Antibody mutations against a Bacteroides Knr4/Smi1-like protein

The target was a Knr4/Smi1-like domain-containing protein from Bacteroides.

Target sequence: MEVIESKWYKKDGANTAFIEDVEKQLNTTLPKQYKSFLLWSNGGEGKLGDNYIYIWAIEDIIAYNHDYGIQKYLQKEYLAFGMDGDIGYIFYLPDNSIYRVDLGDLDMASIKYIAPSFDDFLGKAVYLNFDKLQNVV

Starting antibody Fv, with heavy (HC) and light (LC) chains each numbered sequentially: VH: EVQLVESGAEVKKPGSSVKVSCKASGGTFSKYYISWVRQAPGQGLEWMGRIITRTGKTRYAQKFQGRVTITADESTSTAYMELSSLRSEDTAVYYCARRSSKSDNRGLHYWGQGTTVTVSS VL: QSALTQPASVSGSLGQSVTISCTGTSSDDRAFGRISWYQQHPGKAPNLMIYDDTRASGVSNRFSGSKSGNTASLTISGLQAEDEADYYCSSFLSKEIMVFGGGTKLTVL

This is the structural model for those sequences.
């Protein structure tokens, strides 16, 4: 969080009621570390190491997931939360792990593992090149 | 192996519209971003917008917002760019371009041959 | 005006090295993404040379890309006559908008 704070273009924190409304609409619980981040900054953007990270405001994630077809072309357990241009960052909600996917090539064979949690994802952004990860499958 | 073939040159009057086609062969059409880039005579490259062919989702450069429409037809593996309310400044070569399906290289690897559009009064 | 600034021209002698710069025009380097480099010969479509620091397939190792702060550089070593062309940098800005630099004409002396 401290490293992120110095390099992050912060938004005002999300309202807890909005987060709960999104959880109700999705019929699921969002990752705890992600909700903690949203309460601090409702999305935002920053360059961490060589990676650009744009995180959507909580009010937008349902519409963006629908518009990009995330659940339609992957599986219902995946949820996108951010992007870097034509790349999407997605949760696997059952275990909170994070993957990267080409938004023009939405296929389970095309996702690439990044991290086991949201905080680890932000930490890895400082020293990994997310464009040079191996495919999961 | 991937090839992008554009429609032929066009001569248009100011105030009219032009629709350029870009037929893709090789690979799976629904796995592509198709971008449109133009170049006026003696000028640089100018990105106009792109479409994600699988979802139909588009993004346009602000300069062209309201005048450009990019579409795709999966049954013919063809993308289209339509530019309306043409002016003499729209005289340019119009390229379609596609990135590789490999996610570790996000550049535009494949380019059409270019379509010359001339707008003259 | 483009968000990426390139010199209008550069020159170098056969066999030497030349560097073409691409600079974000905002003091805020958060929007300065990974840079692609394109070569364009007269009358032809652009050709992708480099994405970030990775050469496109078939591109000579005489071409290399680097970045420091909000400036990216394309370096061409062992200049050959065929390297004489226009060179463009390109990047995604933060909202899925792609931009090109104004282009640099390389003259090989």
């Amino acid at each position: 969080m401290e490293v992120i704070e110095s390099k992050w273009y912060k938004k005002d924190g999300a309202n807890t009621a909005f987060i709960e409304d999104v959880e109700k609409q999705l019929n699921t619980t969002l990752p705890k570390q992600y909700k903690s981040f949203l309460l601090w900054s409702n999305g935002g953007e920053g360059k961490l190491g060589d990676n650009y990270i744009y995180i959507w405001a909580i009010e937008d994630i349902i519409a963006y997931n629908h518009d990009y077809g995330i659940q339609k072309y992957l599986q219902k357990e995946y949820l996108a939360f951010g992007m870097d241009g034509d790349i999407g960052y997605i949760f696997y909600l059952p275990d909170n792990s994070i993957y990267r996917v080409d938004l023009g090539d939405l296929d389970m064979a095309s996702i690439k593992y990044i991290a086991p949690s949201f905080d680890d994802f932000l930490g890895k952004a400082v020293y990994l090149n997310f464009d040079k990860l191996q495919n999961v499958v | 192996e991937v090839q992008l073939v554009e429609s032929g040159a066009e001569v248009k009057k100011p105030g009219s519209s032009v629709k350029v086609s870009c037929k893709a062969s090789g690979g799976t059409f629904s796995k592509y971003y198709i971008s449109w880039v133009r170049q006026a005579p003696g000028q640089g490259l100018e990105w106009m917008g792109r479409i994600i062919t699988r979802t139909g989702k588009t993004r346009y450069a602000q300069k062209f917002q309201g005048r450009v429409t990019i579409t795709a037809d999966e049954s013919t593996s063809t993308a289209y760019m339509e530019l309306s309310s043409l002016r003499s400044e729209d005289t340019a070569v119009y390229y379609c371009a596609r990135r590789s399906s490999k996610s570790d290289n996000r550049g535009l690897h494949y380019w059409g041959q270019g379509t010359t559009v001339t707008v003259s009064s | 005006q483009s968000a990426l600034t390139q010199p209008a021209s550069v020159s170098g002698s056969l066999g030497q090295s030349v560097t073409i710069s691409c600079t974000g025009t905002s003091s805020d380097d958060r929007a300065f993404g990974r840079i692609s480099w394109y070569q364009q010969h007269p009358g032809k479509a652009p050709n992708l040379m480099i994405y970030d620091d990775t050469r496109a397939s078939g591109v000579s190792n005489r071409f290399s890309g680097s970045k420091s702060g909000n400036t990216a550089s394309l370096t061409i070593s062992g200049l050959q006559a065929e390297d004489e062309a226009d060179y463009y940098c390109s990047s995604f800005l933060s909202k899925e908008i792609m931009v090109f630099g104004g282009g640099t004409k390389l003259t090989v002396l």

All structures were predicted, and every outcome came from comparing those predictions rather than from measurement.

The first design combined LC R34Y with LC E96D and was computed to be strongly unfavorable relative to the start. In CDR-L1, LC R34 had formed a salt bridge with target D131 and hydrogen bonds to target N51, N129 and the D50 backbone. In CDR-L3, LC E96 had hydrogen-bonded to target Y68 and rested against M83 and G85. The mutant could not be placed reliably on the target, so its contacts were unknown, and neither mutation could be blamed alone.

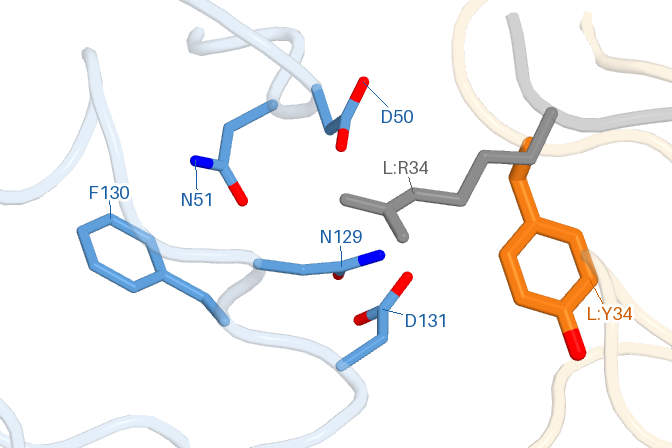
LC R34Y is shown near target D50, N51, N129 and D131, with the old side chain in gray, the new one in orange and target residues in blue. In every panel, a dashed line is a polar contact in that particular model; a bond that most other predictions lack is treated as absent in the text.

HC R106Y, in CDR-H3, was computed to be highly unfavorable. The arginine had formed salt bridges with target D84, D86 and D131, hydrogen-bonded to the D84 backbone and lain against I87. No trustworthy arrangement emerged for the mutant, but a neutral tyrosine probably could not replace a positive charge in so acidic a patch.

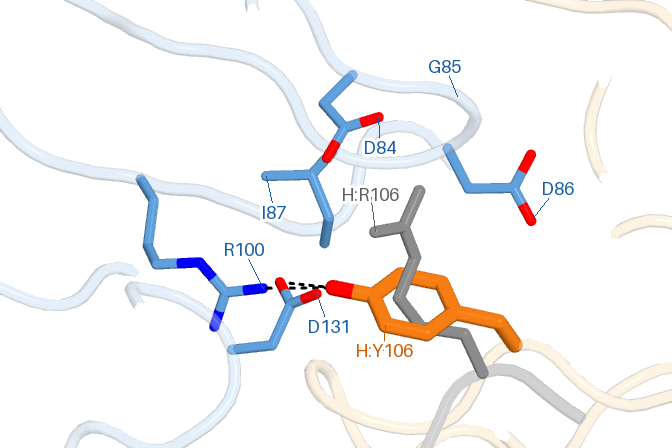
HC R106Y is shown with target D84, D86, I87, R100 and D131.

For HC R54I, in CDR-H2, the computed effect was neutral, and the start remained the running best. Arginine had leaned on target Y73 and hydrogen-bonded to the L106 backbone. Isoleucine made nonpolar contact with both, while HC T55 settled against target Y68. The added packing may have offset the lost bond.

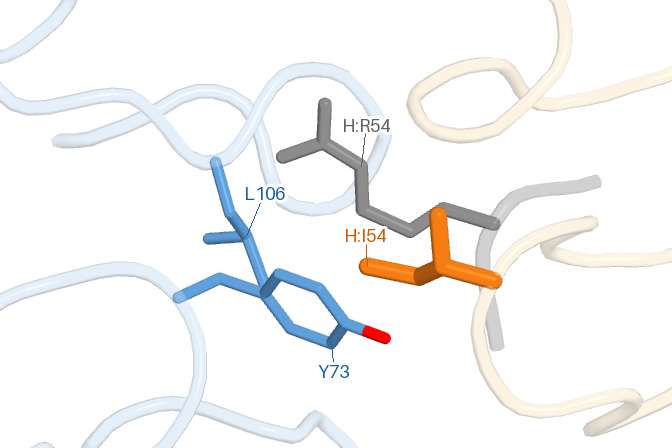
HC R54I is shown beside target Y73 and L106.

Pairing HC Y33F in CDR-H1 with LC D53I in CDR-L2 made little computed difference. Without the hydroxyl, HC F33 lost the hydrogen bonds to the backbones of target D86 and G104, but its ring still lay against D86, L103 and G104. LC I53 only grazed target K132, with which the aspartate had formed a salt bridge. These polar contacts appeared dispensable, at least in this combination.

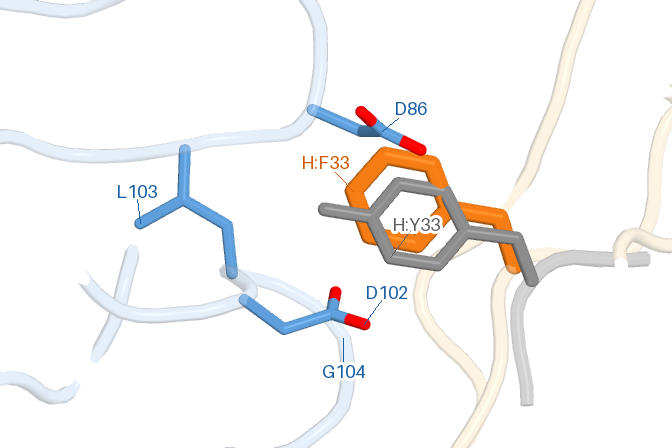
HC Y33F is shown among target D86, D102, L103 and G104.

A design carrying HC R59W and LC R34W was computed to be unfavorable. In CDR-H2, HC W59 packed against target Y68, which the arginine had hardly reached. LC W34 hydrogen-bonded to target D84 and D131 but gave up the salt bridge and the bonds to D50, N51 and N129. Elsewhere, HC I52 lost contact with target L103, as did LC Y51 with target D131. The cost could not be divided between the two tryptophans.

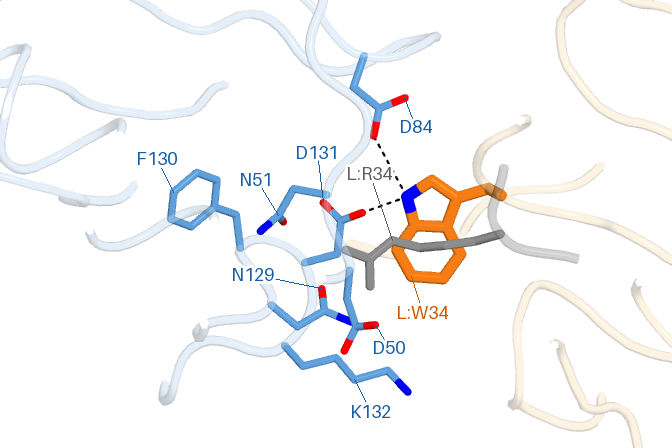
LC R34W is shown with target D50, N51, D84, N129 and D131.

LC R34Y alone was computed to be unfavorable. Tyrosine hydrogen-bonded to target N129 and D131, but the salt bridge and the bonds to D50 and N51 were gone. LC Y51 also let go of target D131 and HC R106 lost its salt bridge to target D86, although LC D52 gained one to target K132. The setback was smaller than in the first design, suggesting that the shorter side chain of LC E96D had added to the damage there.

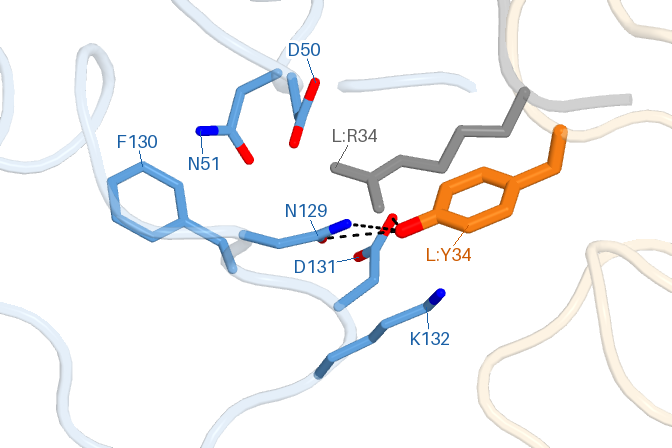
LC R34Y is shown near target D50, N51, N129, D131 and K132.

When LC F32L accompanied LC R34Y in CDR-L1, the result was computed to be unfavorable against the running best. Either side chain at LC 32 merely brushed target K47. LC Y34 now made only marginal contact with target D131, and LC Y51 again lost its hold on that residue. Leucine evidently did not rescue the tyrosine.

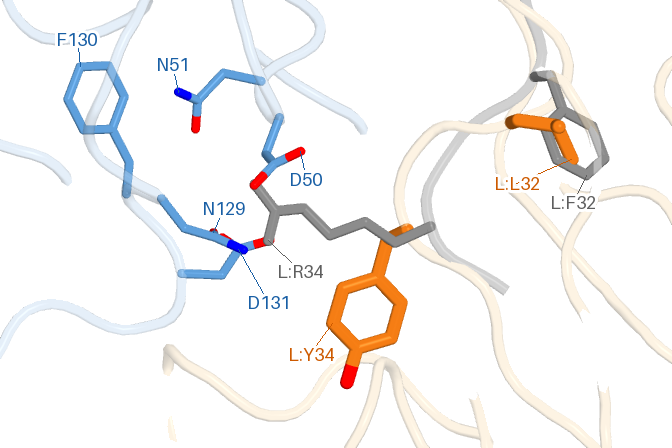
LC R34Y and LC F32L are shown with target D50, N51, N129 and D131.

HC R54Y was computed to be neutral. The ring kept the arginine's contact with target Y73, added packing against G104 and L106, and hydrogen-bonded to the backbone of L103 instead of L106. Meanwhile, HC K31 lost its salt bridge and packing with target D105, which may have cancelled any local gain.

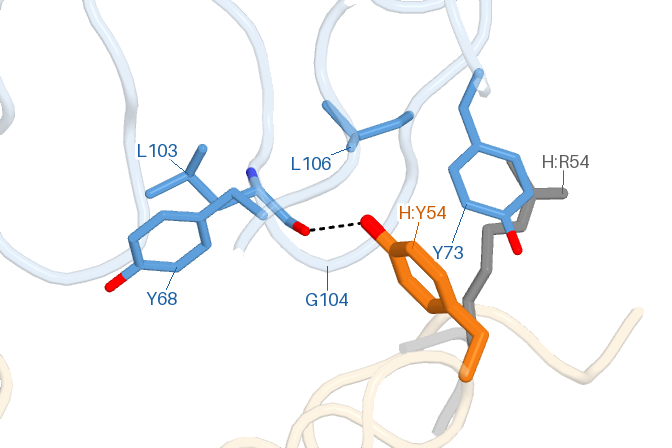
HC R54Y is shown among target Y68, Y73, L103, G104 and L106.

With LC R34H, the design was computed to be about level with the running best. Histidine replaced the arginine's network with a hydrogen bond to target D84. In CDR-L3, LC S94 gained a backbone hydrogen bond to target G85, and LC K95 a salt bridge to target E45, while LC D52 came near the like-charged target D131. LC Y51 lost target D131 here too, so that loss alone could not explain the earlier setbacks. Arginine was apparently not essential, and the smaller ring may have been easier to accommodate than tyrosine or tryptophan.

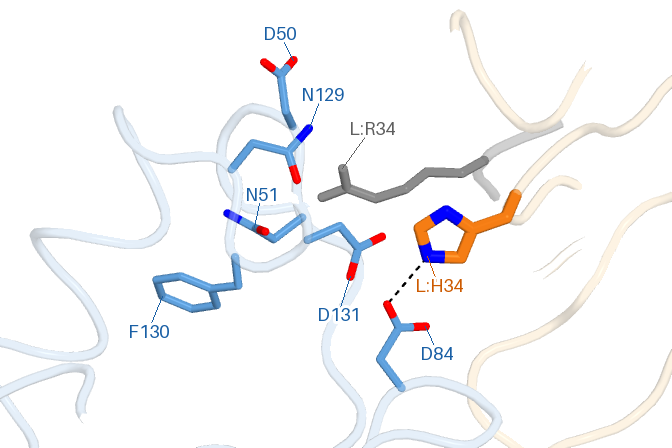
LC R34H is shown with target D50, N51, D84, N129 and D131.

LC D28V, in CDR-L1, had no appreciable computed effect, leaving the start as the running best. Aspartate had hydrogen-bonded to target Y9, whereas valine found no consistent partner, and LC E96 slipped away from target G85. The bond to target Y9 seemed to contribute little.

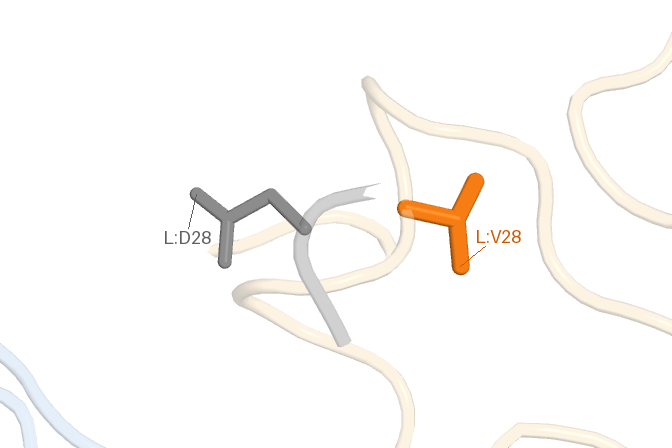
LC D28V is shown with the old binder laid onto the new pose and no target residue near enough to draw.

Together, HC R54L and LC D53E were computed to be favorable, and this design became the running best. HC L54 traded the arginine's backbone hydrogen bond for packing against target L106 and kept contact with Y73. LC E53 lost the salt bridge to target K132 and made no lasting contact. LC D52 gained a hydrogen bond to target K132 involving the backbone, though it neared the like-charged D131, and LC K95 paired with target E45. LC R34 lost its bond to target D50, and LC Y51 its packing against target D131. Leucine plausibly suited the nonpolar patch, but isoleucine had made similar contacts without benefit, and neither mutation was tested alone.

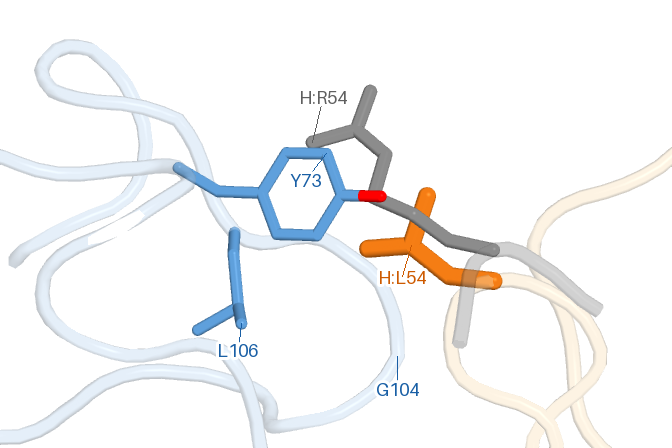
HC R54L is shown beside target Y73, G104 and L106.

Added to that design, HC K57V in CDR-H2 was computed to be favorable and was carried forward. Lysine had formed a salt bridge with target D67 and touched Y68, whereas valine packed against both. LC R30 and LC K95 lost contacts with target E45. A compact side chain may have served better than a flexible charged one, since exposed salt bridges often yield little after paying to shed water.

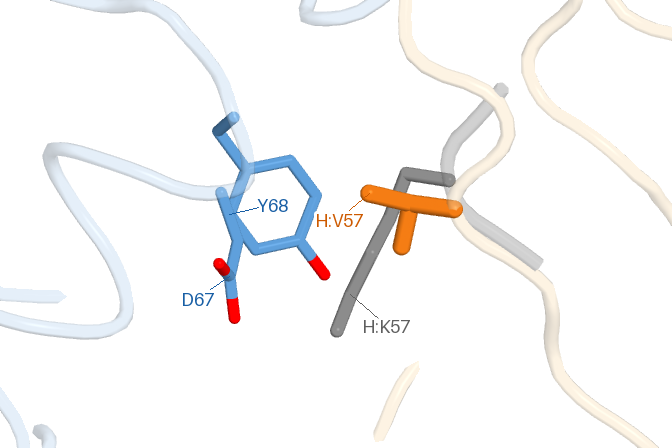
HC K57V is shown next to target D67 and Y68.

LC K95R, in CDR-L3, was computed to be neutral and was not kept. Arginine preserved the lysine's packing against target Y54 and added a salt bridge to E45, but it also approached the positive target K11. LC R30 regained target E45, while HC Y33 lost target L103. Attraction and repulsion may have roughly balanced.

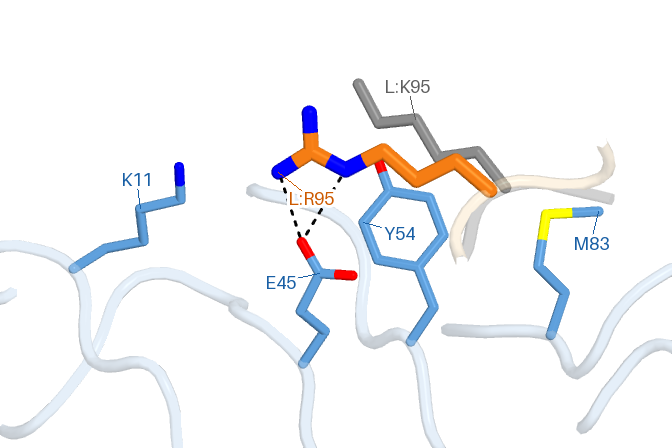
LC K95R is shown with target K11, E45, Y54 and M83.

The design with HC T55N, in CDR-H2, was computed to be favorable and replaced the running best. Threonine had simply rested against target Y68. Asparagine kept that contact and hydrogen-bonded to the backbones of target Y68 and L103. HC K102 also gained a salt bridge to target D105, and LC R30 packed against target E45, while HC Y33 lost target L103. The amide's ability to bridge two stretches of backbone was a likely source of the gain.

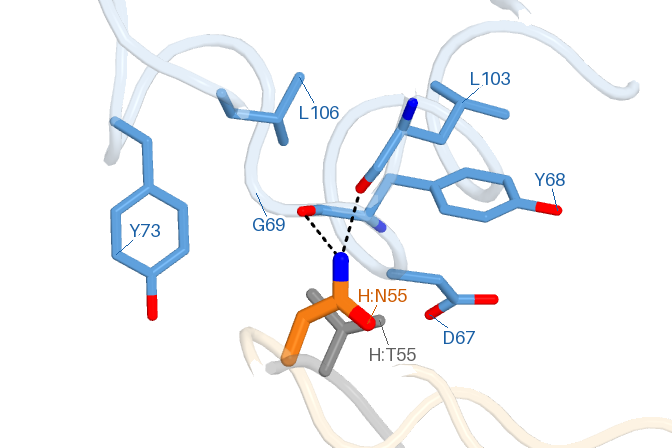
HC T55N is shown among target D67, Y68, Y73, L103 and L106.

The best design overall carried HC R54L, HC T55N, HC K57V and LC D53E. It was computed to be far more favorable than the start, and its interface was predicted with confidence.

Final sequence: VH: EVQLVESGAEVKKPGSSVKVSCKASGGTFSKYYISWVRQAPGQGLEWMGRIITLNGVTRYAQKFQGRVTITADESTSTAYMELSSLRSEDTAVYYCARRSSKSDNRGLHYWGQGTTVTVSS VL: QSALTQPASVSGSLGQSVTISCTGTSSDDRAFGRISWYQQHPGKAPNLMIYDETRASGVSNRFSGSKSGNTASLTISGLQAEDEADYYCSSFLSKEIMVFGGGTKLTVL

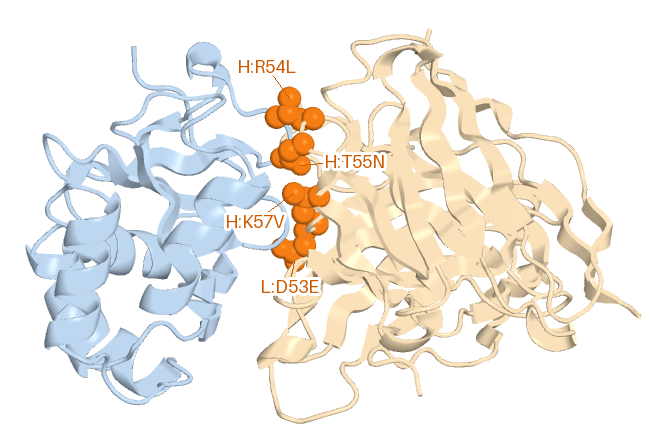
The whole final complex is shown with the target in pale blue, the binder in pale orange and the side chains that differ from the start as orange spheres.

Taken together, the predictions favored a binder that met the target's acidic surface with positive side chains. HC R106 and LC R34 faced target D84 and D131, while the unmutated HC R99 engaged target D86 and D102, and HC K31 and HC K102 engaged target D105. Along target D67, Y68, Y73 and L106, the preferred CDR-H2 had a compact nonpolar residue at HC 57, an amide able to bond to backbone at HC 55, and leucine at HC 54, the last supported only together with LC D53E. Phenylalanine at HC 33 was tolerated alongside LC D53I, and the mutations at LC 28 and LC 95 mattered little. The predictions argued against tyrosine at HC 106, against large aromatic rings at LC 34, where histidine was tolerated, and more tentatively against shortening LC E96.